The target is a SnoaL-like domain-containing protein from Nocardiaceae.

Target sequence: MDEYASISQFISRAVYGMDHQRADIVLEAWAEDGHFTFNLDGAELRRAEGRETIVGRLSAGWAKPIGTSRHIVTNLWVEEVDDVSAVAVYYLTLASGRAQPPAIRATGCYRDRLVRHGETWRWQERTLELDGPL

Starting antibody Fv, with each chain numbered sequentially: VH: QVQLVQSGAEVKKPGASVKVSCKASGYTFEGFIIHWVRQAPGQRLEWMGDIFWIIDFIGYNQKFKGRVTITRDTSASTAYMELSSLRSEDTAVYYCAREEKGTLWSWGQGTLVTVSS VL: DIVMTQSPLSLPVTPGEPASISCRSRQSLSDSFTDDYRAWYLQKPGQSPQLLIYKVSNRASGVPDRFSGSGSGTDFTLKISRVEAEDVGVYYCFQDDGDPLTFGGGTKLEIK

Modelled complex:
Amino acid sequence: MDEYASISQFISRAVYGMDHQRADIVLEAWAEDGHFTFNLDGAELRRAEGRETIVGRLSAGWAKPIGTSRHIVTNLWVEEVDDVSAVAVYYLTLASGRAQPPAIRATGCYRDRLVRHGETWRWQERTLELDGPL
Amino acid sequence: QVQLVQSGAEVKKPGASVKVSCKASGYTFEGFIIHWVRQAPGQRLEWMGDIFWIIDFIGYNQKFKGRVTITRDTSASTAYMELSSLRSEDTAVYYCAREEKGTLWSWGQGTLVTVSS
Amino acid sequence: DIVMTQSPLSLPVTPGEPASISCRSRQSLSDSFTDDYRAWYLQKPGQSPQLLIYKVSNRASGVPDRFSGSGSGTDFTLKISRVEAEDVGVYYCFQDDGDPLTFGGGTKLEIK
Repeated sequence: MDEYASISQFISRAVYGMDHQRADIVLEAWAEDGHFTFNLDGAELRRAEGRETIVGRLSAGWAKPIGTSRHIVTNLWVEEVDDVSAVAVYYLTLASGRAQPPAIRATGCYRDRLVRHGETWRWQERTLELDGPL
Repeated sequence: QVQLVQSGAEVKKPGASVKVSCKASGYTFEGFIIHWVRQAPGQRLEWMGDIFWIIDFIGYNQKFKGRVTITRDTSASTAYMELSSLRSEDTAVYYCAREEKGTLWSWGQGTLVTVSS
Repeated sequence: DIVMTQSPLSLPVTPGEPASISCRSRQSLSDSFTDDYRAWYLQKPGQSPQLLIYKVSNRASGVPDRFSGSGSGTDFTLKISRVEAEDVGVYYCFQDDGDPLTFGGGTKLEIK
């Protein structure tokens, strides 16, 4: 399989899991010892370590109607790839489809370190550089 | 110079719920992380949870086992903490605090919640 | 949970003399992928907590230079070079290395 296509498929399915509140999909997407960092203006704003903590925090607010958040990911660039891992860089536009009118809540740039897992991938590290202030 | 102004003191009966508000004012509020910390009489500060509300990245102290809910209203620049199934040991002062650069820089004035029959 | 153990619990000090408060965890809180966000807070009588020291050793804005922080691994320390009457209150150490975030048990500083 084209490495770009497999990475694109992985990321797209994982953010679908976020927007549709699918804990099974989101949990599957993270390495057990994964690490997630949010930066603003190059400085670390927030972090989480370990799949349980990351998914727990991501899913804590999921009692909302579907469409409250849309993770629109674009401009995927596979910066590195080898037999065990990859680095993917792409943009996030986080939208709220239930705002009136629908609204963009945030933009940013993801830099993901992915590790191979069977015929798919898992997030080993993710860094979201936010374009705040919002 | 972000200011955090909390709702007023409350008296509740066991089994009820309380919802404390924390209104932020100042130059640029959005994108901050708001923490909730409580202090029972004579006890240490106890972290209850936090919210990074841009992406709804929420952490809870599992000690409260789903009794705590942290939310926000962006249009009102207000964060909320709701604690349900109140017990007498939940009597405490509840603080909100703003995180910036990984540190709790600004604190609200505190809200006394008294749980008594 | 990461338990933060403060020592001493009570600290009576003569004005003008130095004071030292220690905080210890069972496991090292600094590692290769996160900054060290350990901090010190002061709660004066009847007031909300206020930030004194962030990232182990940095003084918050407006904090006098008689306050200093240091530490590594399992230990970090707050020092006051010359205690003044306005320094009375309860001092708390804090960690943000893992959930839940935790504070130490507090150290009550009093003037003898």

All structures and binding outcomes here are computed rather than measured, so they may be mistaken.

What does H:Asp50→Ser + H:Asp56→Ser do? (H: and L: mark the antibody's heavy and light chains; unprefixed residues are the target's.) In CDR-H2, H:Asp50 forms salt bridges with Arg46 and Arg57, and H:Asp56 with Lys64 and Arg105. The variant is a far poorer predicted binder, with no reliable pose. Neutral serine probably leaves this basic surface short of charge partners. The starting design remains the template for further swaps.

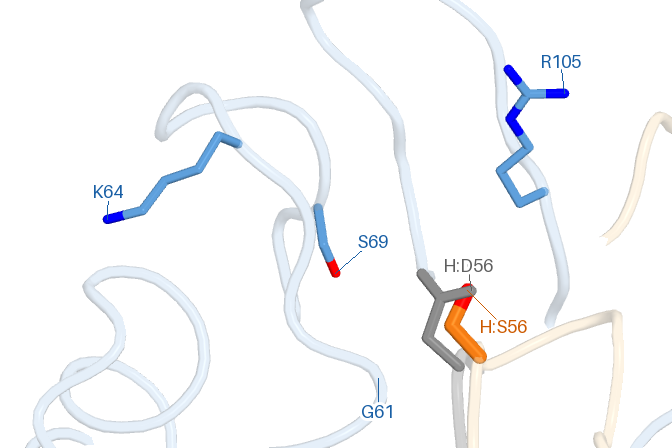
H:Asp56→Ser near target Lys64 and Arg105, with the old side chain gray, the new one orange and target residues blue. The close-ups each come from a single predicted structure, whose polar contacts are dashed; the discussion ignores those that don't recur across predictions.

How about H:Phe57→Ser + H:Ile58→Leu? The phenylalanine rests against Phe38, Arg46, Ala48, Arg57 and Leu58, while H:Ile58 touches Ala60 and pairs its backbone with Arg57's. This too is a far poorer predicted binder, and its placement is uncertain. Losing the large ring seems the likelier cause, though the swaps are not tested separately.

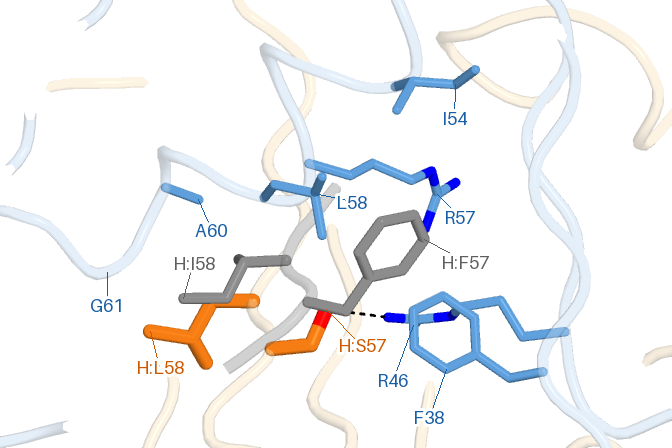
H:Phe57→Ser + H:Ile58→Leu among target Phe38, Arg57, Leu58 and Ala60.

What comes of H:Trp53→Val + L:Phe33→Asp? H:Trp53 makes a backbone hydrogen bond to Arg105, and L:Phe33 in CDR-L1 lies against His35 and Glu49. Predicted binding is about the same, so the template stays. Valine only grazes Arg105 and aspartate finds no lasting partner, suggesting that neither ring is essential.

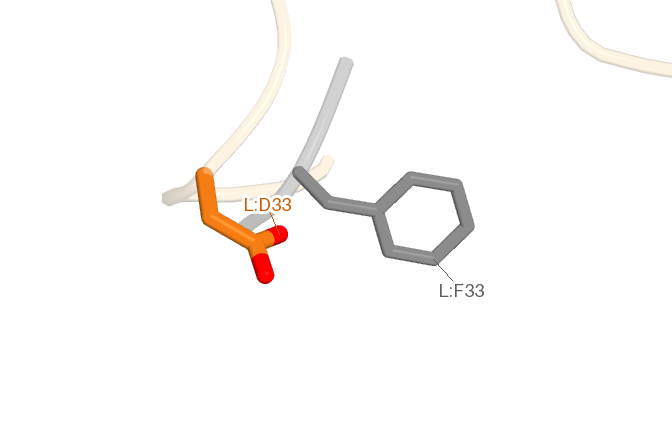
L:Phe33→Asp, with the old binder overlaid on the new pose and no target residue near enough to draw.

What happens with H:Thr28→Asn + H:Lys101→Pro? Neither original residue, in CDR-H1 and CDR-H3 respectively, keeps steady contact with the target. The variant is a better predicted binder and becomes the template. Asparagine meets Pro133, and proline settles against Glu44 and Leu45 on a target strand. Proline may also stiffen its loop, but either swap could supply the gain.

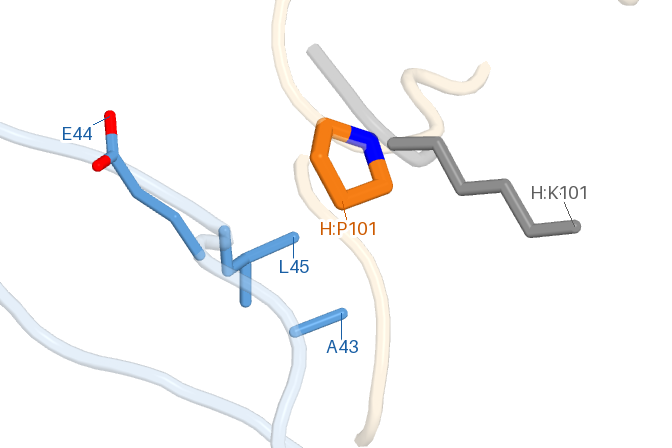
H:Lys101→Pro beside target Glu44 and Leu45.

Where does H:Ile54→Tyr + H:Phe57→Met lead? H:Ile54 touches Pro133 and hydrogen-bonds to Arg105 through its backbone; H:Phe57 now also reaches Phe36. The result is a much poorer predicted binder. Tyrosine adds packing and hydrogen-bonds to the backbones of Arg105 and Gly132, but methionine retains only Phe38 and Arg57. A flexible chain may be unable to fill the ring's space.

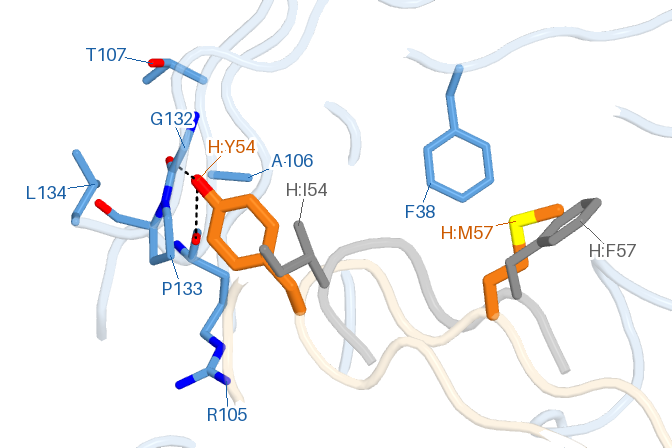
H:Ile54→Tyr + H:Phe57→Met with target Phe38, Arg105, Gly132 and Pro133.

What is the effect of H:Asp50→Ser + H:Phe57→Arg? The aspartate pairs with Arg46 and Arg57, and the ring sits among Phe36, Phe38 and Leu58. Again the variant is a far poorer predicted binder, without a dependable pose. Removing an acid and adding a base near those arginines plausibly compounds the loss of hydrophobic packing.

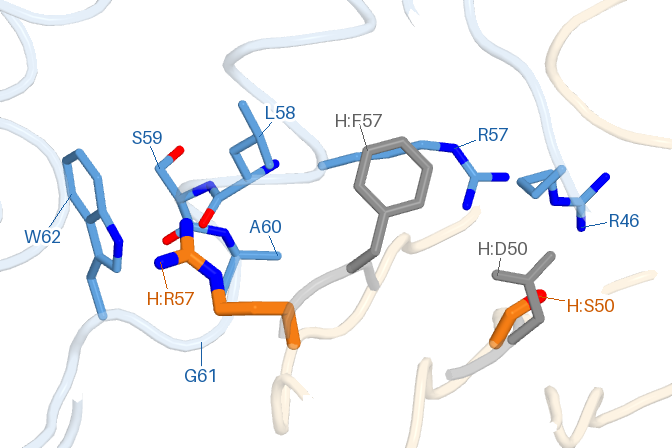
H:Asp50→Ser + H:Phe57→Arg overlaid on the template's pose, near target Arg46, Arg57 and Leu58.

And H:Phe52→Leu + H:Phe57→Glu? Both rings contact Phe38, with H:Phe52 also covering Leu45 and Leu130. They give way to a much poorer predicted binder. Leucine keeps only Leu45, and although glutamate forms a salt bridge with Arg57, H:Ile58 loses its backbone bond there. Complementary charge apparently cannot replace the nonpolar contacts.

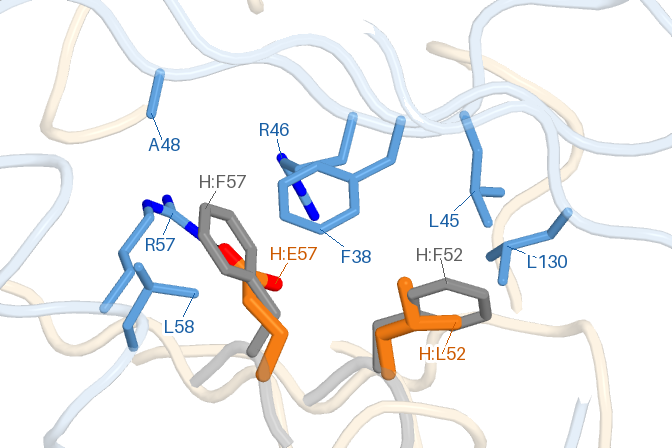
H:Phe52→Leu + H:Phe57→Glu around target Phe38, Leu45, Arg57 and Leu130.

How does H:Gly31→Arg + L:Asp96→Glu fare? The CDR-H1 glycine only brushes Leu40, Leu45 and Pro133. L:Asp96, in CDR-L3, has salt bridges to Arg46 and Arg47 and a backbone hydrogen bond to Arg47. This is a better predicted binder, and it takes over as the template. Arginine lies along Leu40, pairs with Asp41 and hydrogen-bonds to Pro133's backbone, while glutamate holds only Arg46. The arginine's reach and charge offer the readier explanation, though neither swap is isolated.

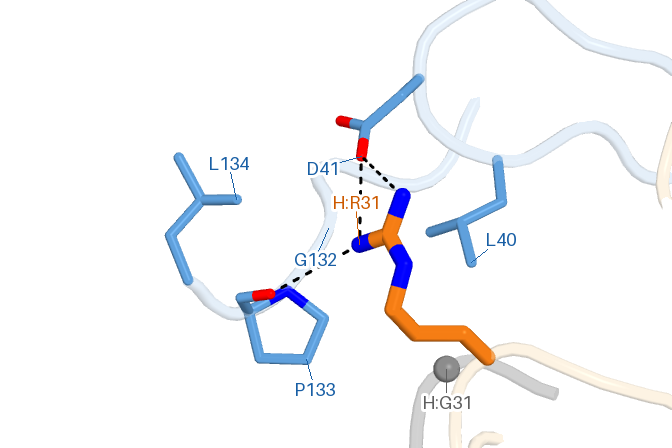
H:Gly31→Arg with target Leu40, Asp41 and Pro133.

What follows from H:Phe52→Leu + H:Ile55→Phe? H:Phe52 spans Phe38, Leu45 and Leu130, and H:Ile55 nestles against Phe36, Phe38, Leu128 and Leu130. The variant is a poorer predicted binder. The new ring reaches Leu92 and Leu94, but leucine keeps only Phe38, and both H:Trp53 and H:Asp56 lose their bonds to Arg105. Redistributing the bulk may shift the loop.

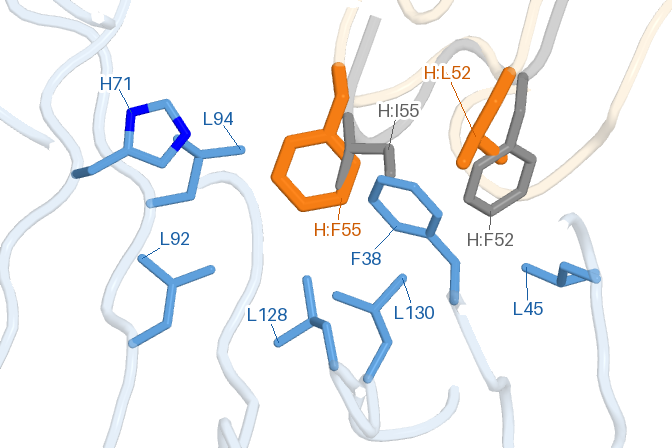
H:Phe52→Leu + H:Ile55→Phe among target Phe38, Leu92, Leu94 and Leu130.

What about H:Ile33→Leu + H:Gly102→Tyr? H:Ile33 contacts Phe38, Leu45 and Arg46, whereas the CDR-H3 glycine has no regular partner. Predicted binding hardly moves, and the template is kept. Leucine preserves the Phe38 and Arg46 contacts and tyrosine merely skims Glu44 and Arg47, so the packing probably changes too little to matter.

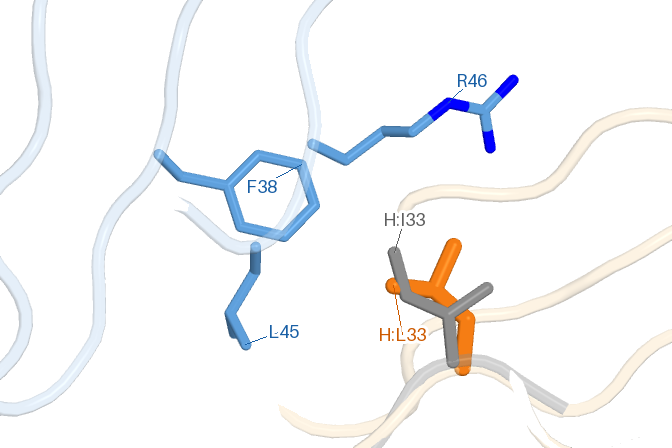
H:Ile33→Leu beside target Phe38, Leu45 and Arg46.

How does H:Ile54→Val + L:Pro100→Thr turn out? H:Ile54 touches Leu130 alongside its backbone bond to Arg105, and L:Pro100 makes no sustained contact. The pair yields a poorer predicted binder. Valine keeps the bond but loses Leu130, and threonine stays off the target. Thinner packing or a looser CDR-L3 could be responsible.

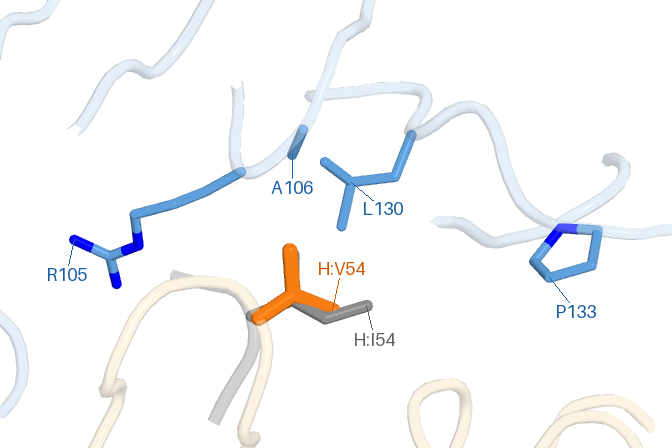
H:Ile54→Val near target Arg105 and Leu130.

What if the swaps are H:Phe52→Leu + H:Gly102→Tyr? The ring covers Phe38, Leu45 and Leu130, while the glycine has no stable contact. This variant is also a poorer predicted binder. Leucine misses Leu130, H:Ile54 loses its backbone bond to Arg105, and tyrosine gains no steady partner. Since that tyrosine was tolerated earlier, suspicion falls on leucine, which drops Leu130 in every variant carrying it.

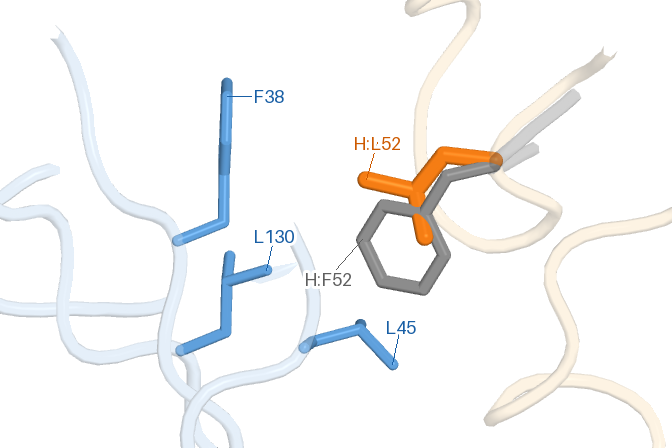
H:Phe52→Leu with target Phe38, Leu45 and Leu130.

What does L:Glu96→Asp + L:Asp99→Glu bring? These CDR-L3 acids pair with Arg46 and Arg57, respectively. Exchanging them makes a poorer predicted binder. L:Glu99 reaches both arginines and Thr53, but L:Asp96 loses Arg46 and scarcely meets Arg47. With charge unchanged, the placement of each carboxylate seems to matter.

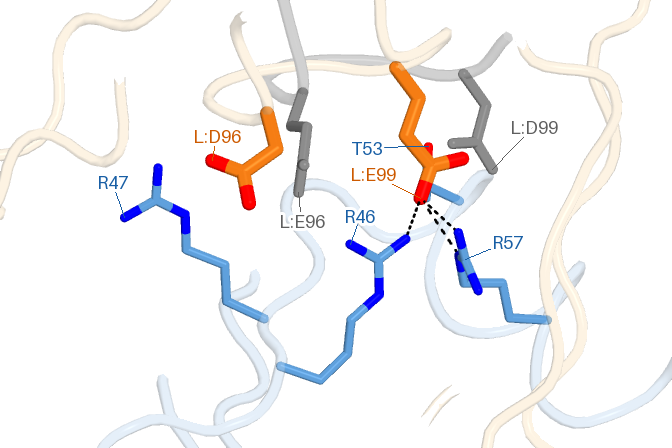
L:Glu96→Asp + L:Asp99→Glu near target Arg46, Arg47, Thr53 and Arg57.

How do things go with L:Asp31→Asn + L:Asp36→Leu? In CDR-L1, L:Asp31 sits near the like-charged Glu49, and L:Asp36 forms a salt bridge with Arg47. The variant is an equally good predicted binder, or nearly so, and is not adopted. Asparagine makes a backbone hydrogen bond to Glu49, while leucine gives up the salt bridge. Relieved repulsion may offset lost attraction.

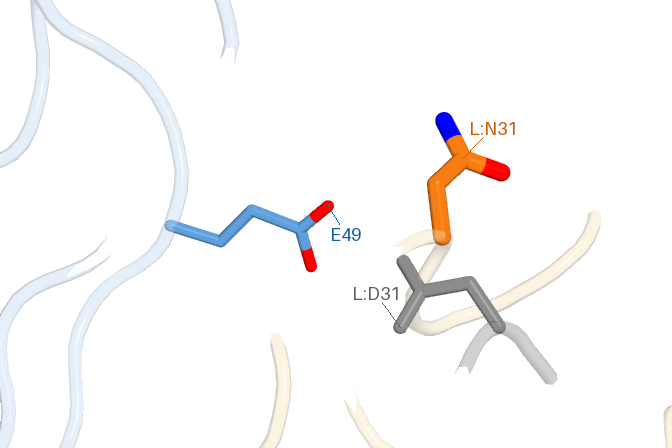
L:Asp31→Asn next to target Glu49.

What results from H:Asp56→Glu + H:Glu100→Leu? H:Asp56 pairs with Arg105, and H:Glu100 in CDR-H3 has no consistent contact. Predicted binding is essentially level, leaving the template in place. The longer acid reaches Lys64 as well as Arg105, and leucine stays unengaged. The contacts do not explain why the added salt bridge brings no gain.

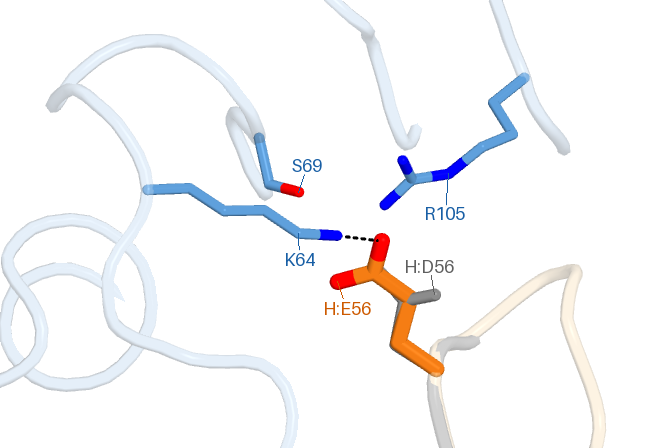
H:Asp56→Glu with target Lys64 and Arg105.

The best design carries H:Thr28→Asn + H:Gly31→Arg + H:Lys101→Pro + L:Asp96→Glu. It is a far better predicted binder than the starting antibody, with a confidently modelled interface.

Final sequence: VH: QVQLVQSGAEVKKPGASVKVSCKASGYNFERFIIHWVRQAPGQRLEWMGDIFWIIDFIGYNQKFKGRVTITRDTSASTAYMELSSLRSEDTAVYYCAREEPGTLWSWGQGTLVTVSS VL: DIVMTQSPLSLPVTPGEPASISCRSRQSLSDSFTDDYRAWYLQKPGQSPQLLIYKVSNRASGVPDRFSGSGSGTDFTLKISRVEAEDVGVYYCFQEDGDPLTFGGGTKLEIK

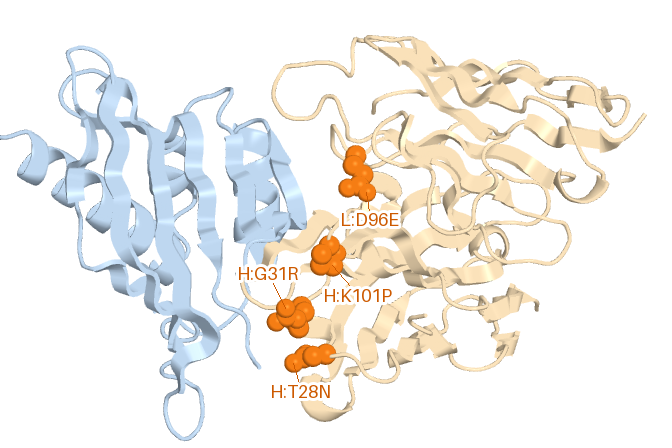
The whole final complex, with the target pale blue, the binder pale orange and side chains that differ from the start as orange spheres.

For this target, the predictions favor a hydrophobic CDR-H2 flanked by acids. Aromatic H:Phe52 and H:Phe57, with branched H:Ile54 and H:Ile55, cover Phe36, Phe38, Leu45, Leu58, Leu128 and Leu130, while the loop's backbone bonds to Arg57 and Arg105. Carboxylates at H:Asp50, H:Glu99, L:Glu96 and L:Asp99 meet Arg46 and Arg57, and H:Asp56 meets Arg105. At the rim, the favored design sets a long basic side chain, H:Arg31, against Asp41 and a compact H:Pro101 against Leu45.

Although the swaps all come in pairs, the predictions argue against replacing either central ring, neutralizing H:Asp50, resizing the CDR-H2 isoleucines or exchanging the CDR-L3 acids. H:Trp53 and the tested CDR-L1 positions appear more forgiving.